Biochemist: The target is an HTH deoR-type domain-containing protein from the Parcubacteria group.

Target sequence: MGGKELVELTNKVYKQTLLFPKKEPLRYKIRETADEILKNVVEWESLNKKDLLFEIEKNLQIIKAFFNVVKWQNWVSYFDILRIELEYDKVRDYYKEQAIEKKPAFAKATAGRKKKVVKKPLNLRKKKILDILKQREKVQVGDIKEIMGRVSKRTIRRDFDDLLKQNLVERLGQSNSTYYVLTNTRTEV

Starting minibinder: GFTVEEVVEMLRILFYLDLTLPEDDPNMPIVKRLIKKVESMFMEARREYIKSNPELREAYGLQ

Co-folded model of the target and the binder:
């Protein structure tokens, strides 16, 4: 994942935003954010500074929020915007992996807790929940909320309900506490 | 049937596979075929959602 691929993605953003209504301000805000992401990626390749990774993550969140507005405006194809959003999610995954590999040696002891657990899934909250369950034998909704941070408990409960329907997790509970485990944990008996 | 949320989630999964799998992966033809089917399901579900919500119909119809 590099600057050339980001130039192509940025060009897709320019083409899509050209189709927006005349004088629509969001066209320029999206283009500015896409340009900033491209700039930060190019600079990170040269300078490898940790604060550039933070700026990349920040602007990826901002542009994703703008795309969520665009999807419902009927200005452009929902599918084209969703595809562009997922290309930016791939960028986010790549630079999250780079942040883990580029940690200074002094930070090894402090790098440990929540951030180590979250390595793989993006936008697929269910995959992230399954990864957490692989590292912990059982969890409550509150444990997932604490690890993921930006997701409401209601959303997490919905994700667990979906995983239950797919037989990927099982619900355990006796008193007032409900726990979730991976289905494979029970089949080894 | 599927809810709009379920259809969107299916699209995300299929588009991610289309983005990440090699072009010559033996599963790419079925992935692309499923994309077309799920896109059609999304368009139908979105149309029904917009029709059922007068505020959304007014916003899209009066623009």
């Amino acid at each position: 994942m590099g600057g050339k691929e980001l130039v192509e993605l940025t060009n897709k953003v320019y083409k899509q935003t050209l189709l927006f209504p005349k004088k629509e301000p969001l066209r320029y805000k999206i283009r500015e954010t896409a340009d900033e992401i491209l700039k930060n990626v190019v600079e990170w390749e040269s300078l490898n500074k940790k604060d550039l990774l933070f700026e990349i993550e920040k602007n990826l969140q901002i542009i994703k929020a703008f795309f969520n507005v665009v999807k419902w405006q009927n200005w452009v194809s929902y599918f084209d915007i969703l595809r562009i959003e997922l290309e930016y999610d791939k960028v986010r995954d790549y630079y999250k992996e780079q942040a883990i590999e580029k940690k200074p040696a002094f930070a090894k002891a402090t790098a440990g807790r929540k951030k180590k657990v979250v390595k793989k899934p993006l936008n697929l909250r269910k995959k992230k929940i399954l990864d957490i369950l692989k590292q912990r034998e059982k969890v409550q909704v509150g444990d997932i909320k604490e690890i993921m941070g930006r997701v409401s408990k209601r959303t997490i409960r919905r994700d667990f309900d979906d995983l239950l329907k797919q037989n990927l997790v099982e619900r355990l509970g006796q008193s007032n506490s409900t726990y979730y485990v991976l289905t494979n944990t029970r089949t080894e008996v | 049937g599927f809810t709009v949320e379920e259809v969107v989630e299916m699209l995300r999964i299929l588009f991610y596979l289309d983005l990440t799998l090699p072009e010559d992966d033996p599963n790419m033809p079925i992935v692309k075929r499923l994309i077309k089917k799920v896109e059609s399901m999304f368009m139908e579900a979105r149309r029904e959602y917009i029709k059922s919500n007068p505020e959304l119909r007014e916003a899209y119809g009066l623009q």

Structural biologist: All structures here are computed, as is every verdict on whether binding rises, falls or holds; nothing is measured.

Biochemist: The first candidate changes the binder's Arg12 to Lys and Arg46 to Asp. On helix 1, Arg12 pairs with target Glu85 and rests against Leu82, near the positive Lys64 and Lys71. On helix 2, Arg46 grazes target Lys71, Asn74 and Tyr78.

Structural biologist: The predicted loss is large, and no reliable pose emerges. Lysine may reproduce arginine's pairing poorly, or the charge reversal may be responsible.

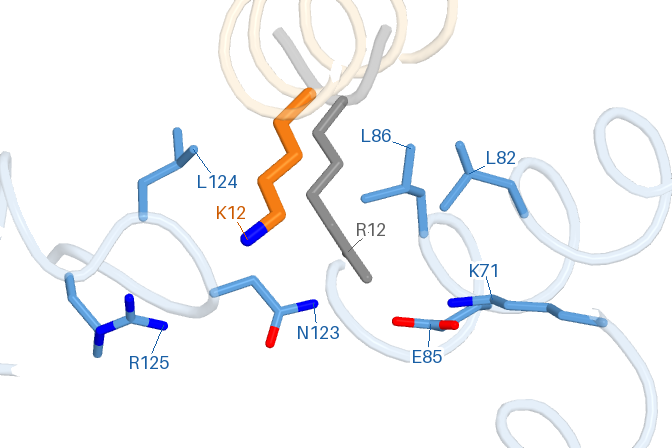
Arg12 to Lys near target Lys71, Leu82 and Glu85, with old side chains gray, new ones orange and target residues blue. Each close-up shows one of several predicted models, with close polar atoms joined by dashes; the discussion ignores those that don't recur across predictions.

Biochemist: What about Tyr16 to Gln, Glu39 to Asp and Phe42 to Leu? Tyr16 brushes target Leu86 and Asp93. From helix 2, Glu39 and Phe42 meet target Phe79, and Phe42 also meets Tyr78.

Structural biologist: Expect a weaker binder, its placement uncertain. Shorter side chains may leave those target rings less covered.

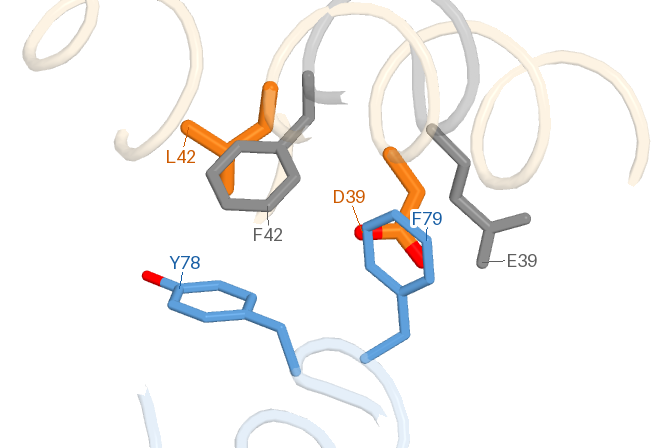
Glu39 to Asp and Phe42 to Leu, overlaid beside target Tyr78 and Phe79.

Biochemist: And Phe15 to Tyr with Ala59 to Lys? Phe15 lies against target Phe79, Leu82, Arg83 and Leu86; Ala59, on helix 3, has no steady partner.

Structural biologist: Predicted binding is essentially unchanged. Tyr15 retains Leu82 and Arg83, while Lys59 finds no partner. Keeping a ring at 15 may suffice.

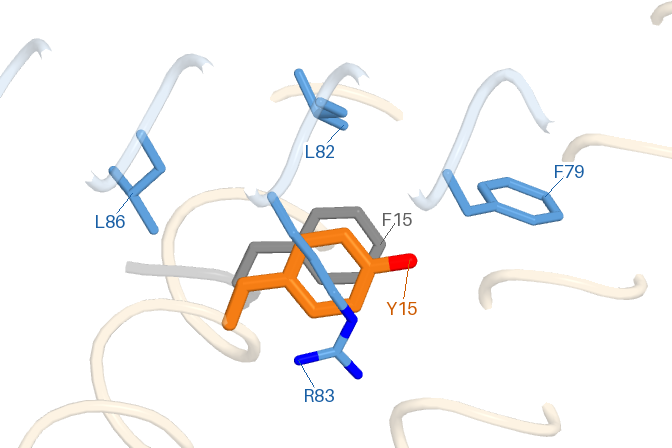
Phe15 to Tyr among target Phe79, Leu82, Arg83 and Leu86.

Biochemist: Take Glu5 to Phe and Leu19 to Lys, both on helix 1. Only Leu19 has lasting contacts, with target Glu87 and Lys90.

Structural biologist: These are predicted to impair binding severely, leaving no dependable pose. Lys90 might repel the new lysine, though Phe5 could also contribute.

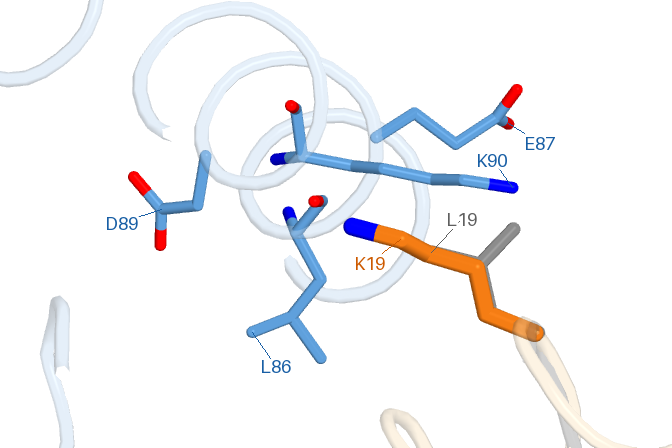
Leu19 to Lys, overlaid near target Glu87 and Lys90.

Biochemist: How about Leu11 to Lys, Phe15 to Asp and Met43 to Leu? All three original residues touch target Phe79.

Structural biologist: A much weaker binder is expected, with no settled pose. Burying charges against a hydrophobic patch probably costs too much lost hydration.

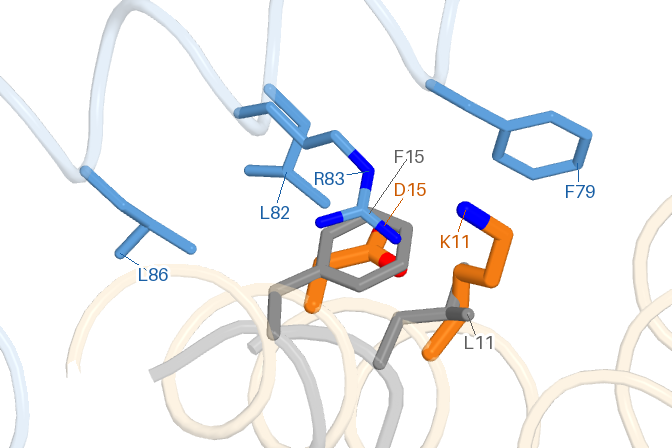
Phe15 to Asp and Leu11 to Lys, overlaid near target Phe79 and Leu82.

Biochemist: Suppose Phe15 to Tyr, on that same patch, accompanies Glu9 to Lys, which has no steady contact.

Structural biologist: Predicted binding again holds level. The pose shifts, with Tyr15 on target Leu82, Arg83 and Leu86, and Lys9 free. Binder Leu11 gains Leu82, while Arg12 gains Leu86 and a salt bridge to Asp89. Extra contacts evidently need not help.

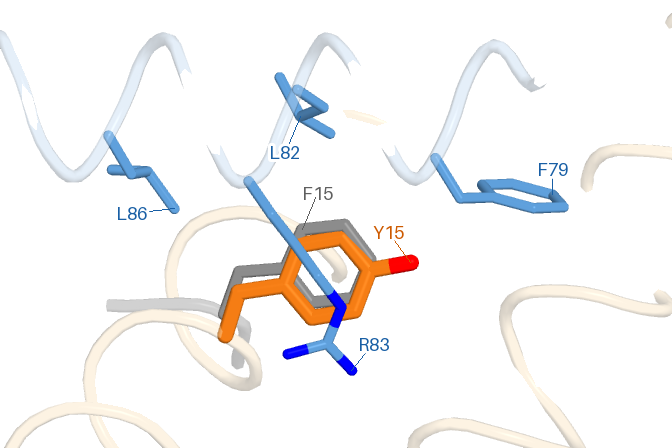
Phe15 to Tyr beside target Leu82, Arg83 and Leu86.

Biochemist: What of Arg12 to Tyr, Asp18 to Glu and Arg46 to Tyr? Arg12 and Asp18 form salt bridges with target Glu85 and Arg83 respectively; Arg46 is peripheral.

Structural biologist: That brings a predicted loss and an unresolved pose. Tyrosine cannot form the first bridge, and the longer glutamate may misalign the second.

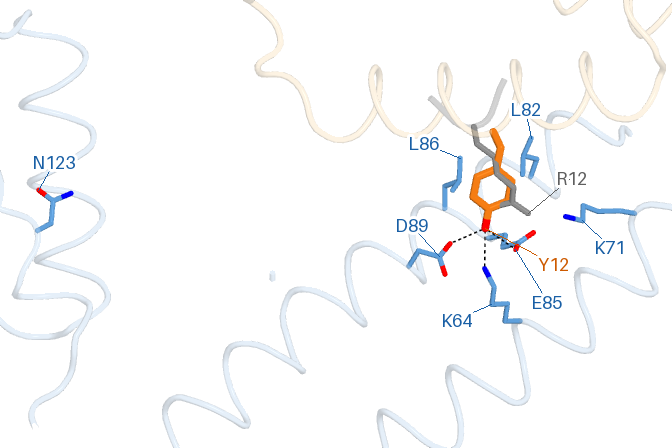
Arg12 to Tyr near target Leu82 and Glu85.

Biochemist: Consider Val8 to Ala, Ile35 to Arg and Glu39 to Asp. Val8 skims target Tyr78, Ile35 skims Arg83, and Glu39 leans on Phe79.

Structural biologist: They are predicted to impair binding greatly, and no convincing complex forms. Reduced packing or repulsion between Arg35 and Arg83 could explain it.

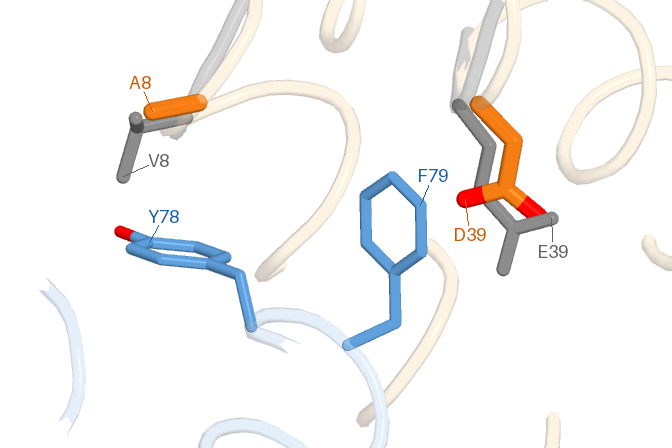
Glu39 to Asp and Val8 to Ala, overlaid beside target Tyr78 and Phe79.

Biochemist: And Val8 to Trp with Ile13 to Phe? Val8 only just reaches target Tyr78; Ile13 has no stable contact.

Structural biologist: The predicted loss is steep, with no trustworthy pose. The bulky rings may crowd the interface or the binder's own helices.

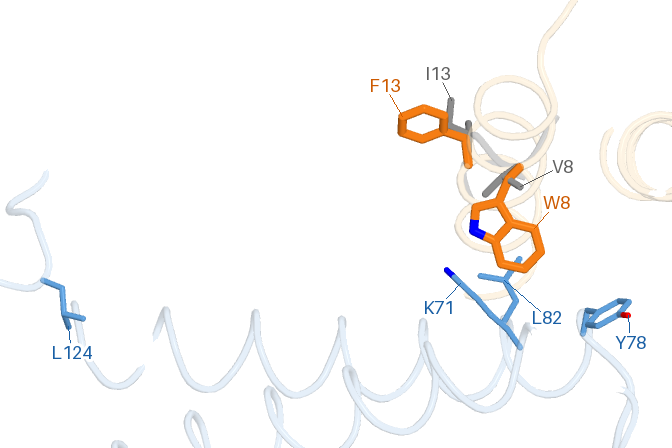
Val8 to Trp and Ile13 to Phe near target Lys71, Tyr78 and Leu82.

Biochemist: What about Glu9 to Leu and, on helix 2, Leu34 to Met? Neither holds a target contact.

Structural biologist: No real change is predicted. Both remain unengaged, probably explaining the tolerance, although the pose moves and binder Arg12 pairs with target Asp89. The starting design remains the running best.

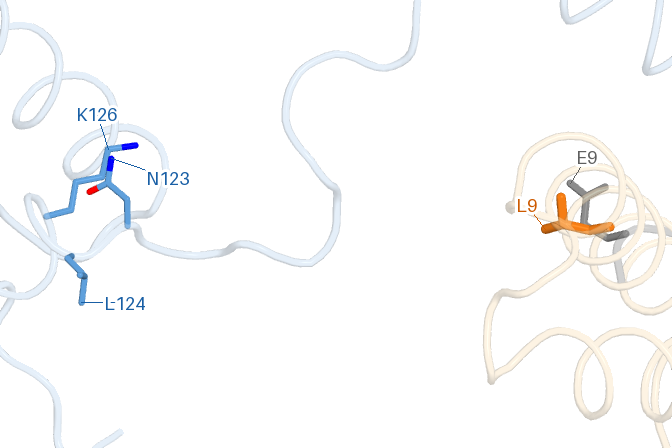
Glu9 to Leu with target Asn123, Leu124 and Lys126.

Biochemist: Take Met43 to Phe and Ile50 to Val, on helix 2. Met43 rests on target Phe79; Ile50 lacks a regular partner.

Structural biologist: This is predicted to improve binding greatly and becomes the running best. Phe43 meets Phe79, while Val50 stays unengaged. The pose shifts: binder Val8 settles on target Tyr78, Ala59's backbone hydrogen-bonds to Asn74, and Tyr60 loses its bond to Trp72's backbone. Ring-on-ring packing is a plausible cause, but neither mutation is tested alone.

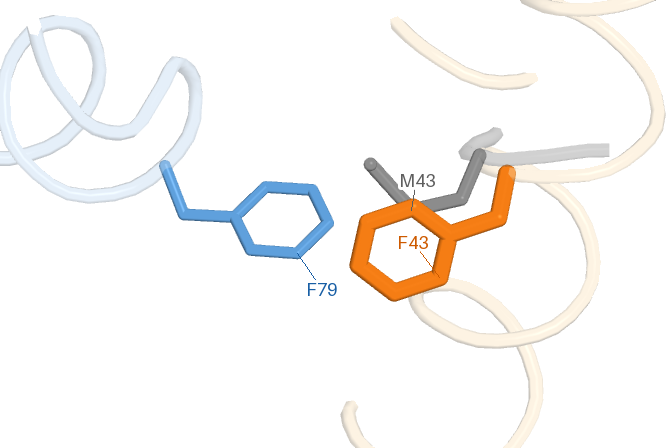
Met43 to Phe beside target Phe79.

Biochemist: On that background, what about Leu19 to Asn, Leu56 to Phe and Tyr60 to Phe? Leu19 touches target Glu87 and Lys90; on helix 3, Leu56 touches Trp72 and Tyr60 touches Asn74.

Structural biologist: Expect a far weaker binder, without a clear pose. Asn19 offers less nonpolar surface, Phe56 adds bulk and Phe60 lacks a hydroxyl; any could matter.

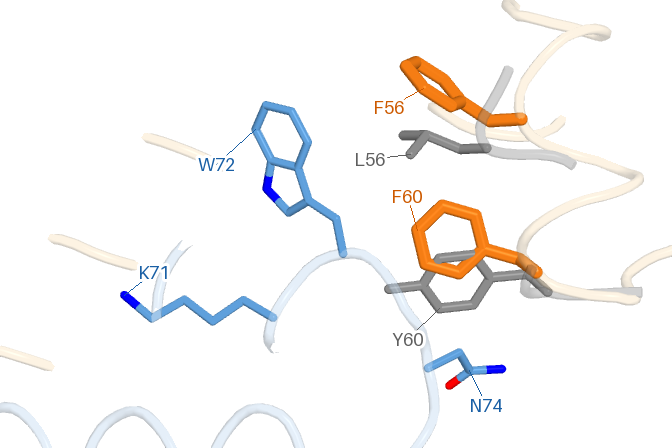
Tyr60 to Phe and Leu56 to Phe, overlaid near target Trp72 and Asn74.

Biochemist: And Leu11 to Tyr, Tyr16 to Phe and Tyr60 to Phe? Leu11 contacts target Phe79, Tyr16 grazes Leu86, Lys90 and Asp93, and Tyr60 meets Asn74.

Structural biologist: Another large predicted loss, with placement uncertain. Tyr11 may be too big, though Phe60, shared with the previous candidate, is also suspect.

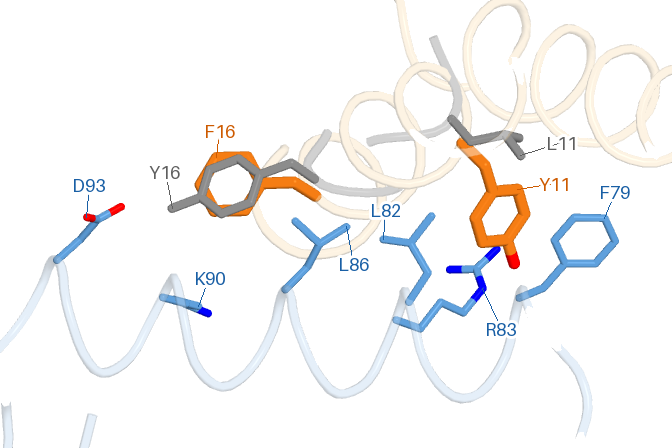
Leu11 to Tyr and Tyr16 to Phe, overlaid near target Phe79, Leu86 and Asp93.

Biochemist: Consider Phe15 to Gln, Asp18 to Tyr and Leu56 to Met. These sit on the target's Phe79 patch, Arg83 and Trp72 respectively.

Structural biologist: They are predicted to impair binding sharply, and the pose is unreliable. Losing both a central ring and a salt bridge is the likely cost.

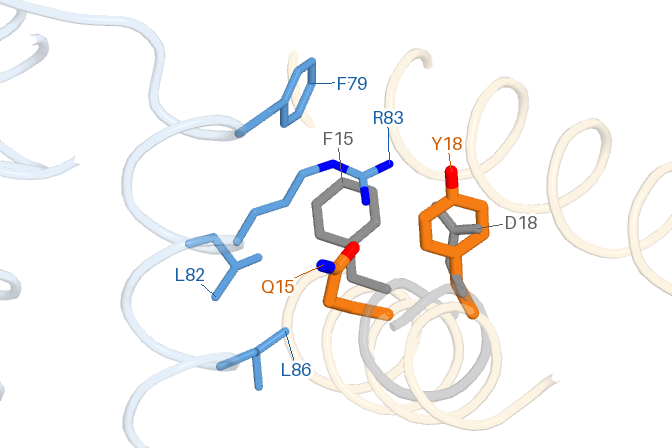
Phe15 to Gln and Asp18 to Tyr, overlaid near target Phe79 and Arg83.

Biochemist: What of Ala59 to Leu and Tyr60 to Lys? Ala59 touches target Gln73 and bonds through its backbone to Asn74, which Tyr60 also contacts.

Structural biologist: A weaker binder is expected. Leu59 meets target Trp72, while Lys60 only skims Trp72, Gln73 and Asn74. Binder Gly61 gains a backbone bond to Asn74 and Leu62 reaches Trp72, but these may not replace the tyrosine's packing.

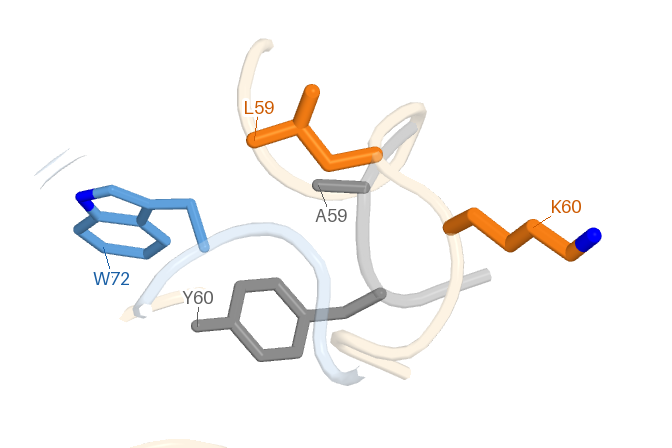
Tyr60 to Lys and Ala59 to Leu beside target Trp72, with the old binder laid onto the new pose.

Biochemist: How about Asp18 to Glu with Phe42 to Gln? Asp18 pairs with target Arg83; Phe42 covers Tyr78 and Phe79.

Structural biologist: The predicted loss is heavy, with no firm pose. As with leucine at 42, a missing ring may be responsible, but Glu18 also appears in an earlier predicted loss.

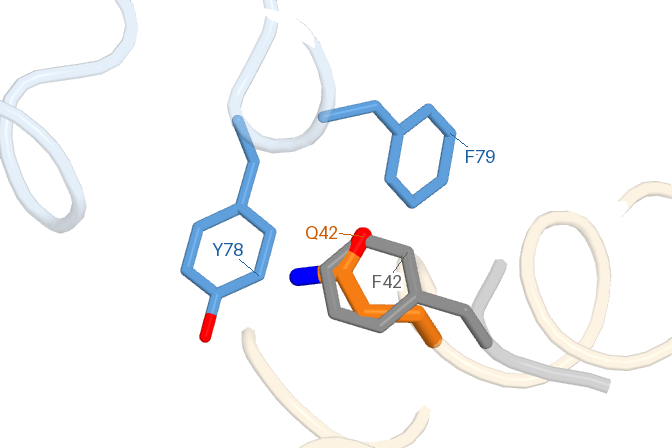
Phe42 to Gln beside target Tyr78 and Phe79.

Biochemist: And Tyr16 to Arg, Thr20 to Asp and Tyr49 to Ala? Tyr16 lightly touches target Leu86, Lys90 and Asp93; the others make no steady contact.

Structural biologist: These are predicted to improve binding, giving a new running best. Arg16 lies against target Lys90 and pairs with Asp93, Asp20 pairs with Lys90, and Ala49 stays unengaged. Binder Phe42 and Tyr60 gain packing on target Trp72, and Gly61 bonds with it backbone to backbone; Ala59's bond and Tyr60's packing with Asn74 go. Complementary charges plausibly help, though no mutation is isolated.

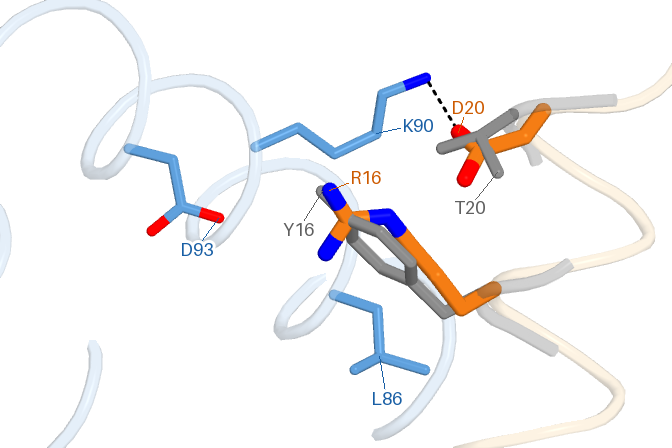
Tyr16 to Arg and Thr20 to Asp near target Leu86, Lys90 and Asp93.

Biochemist: Which design is best overall?

Structural biologist: That one, carrying Arg16, Asp20, Phe43, Ala49 and Val50. Its interface is confidently modelled, and it is expected to be a much stronger binder than the start.

Final sequence: GFTVEEVVEMLRILFRLDLDLPEDDPNMPIVKRLIKKVESMFFEARREAVKSNPELREAYGLQ

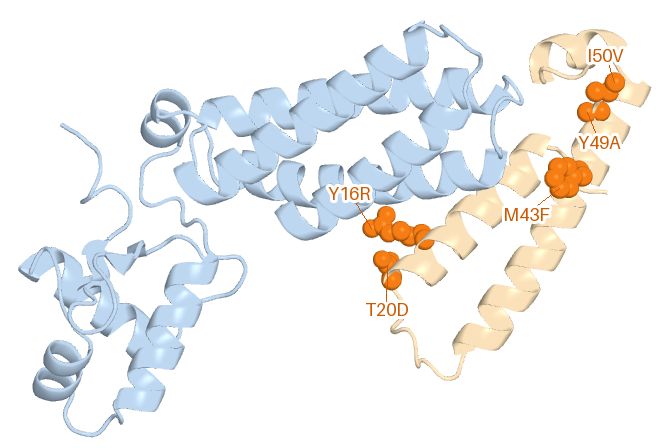
The final complex, with target pale blue, binder pale orange and side chains that differ from the start as orange spheres.

Biochemist: So what does this target want?

Structural biologist: The predictions favor a hydrophobic center around target Tyr78, Phe79, Leu82 and Leu86, met by binder rings at 15, 42 and 43, with aliphatic Val8, Leu11 and Leu19 and the long side chain of Glu39 alongside. Around it they favor matched charges: binder Arg12 with Glu85, Arg16 with Asp93, Asp18 with Arg83 and Asp20 with Lys90. Binder Tyr60 and the Gly61 backbone hold target Trp72 and Asn74.

They disfavor charged or small polar replacements in the center, bulky rings at 8 or 11, and disturbing the salt bridges or Tyr60. Since mutations come in groups, these preferences for individual positions remain inferences.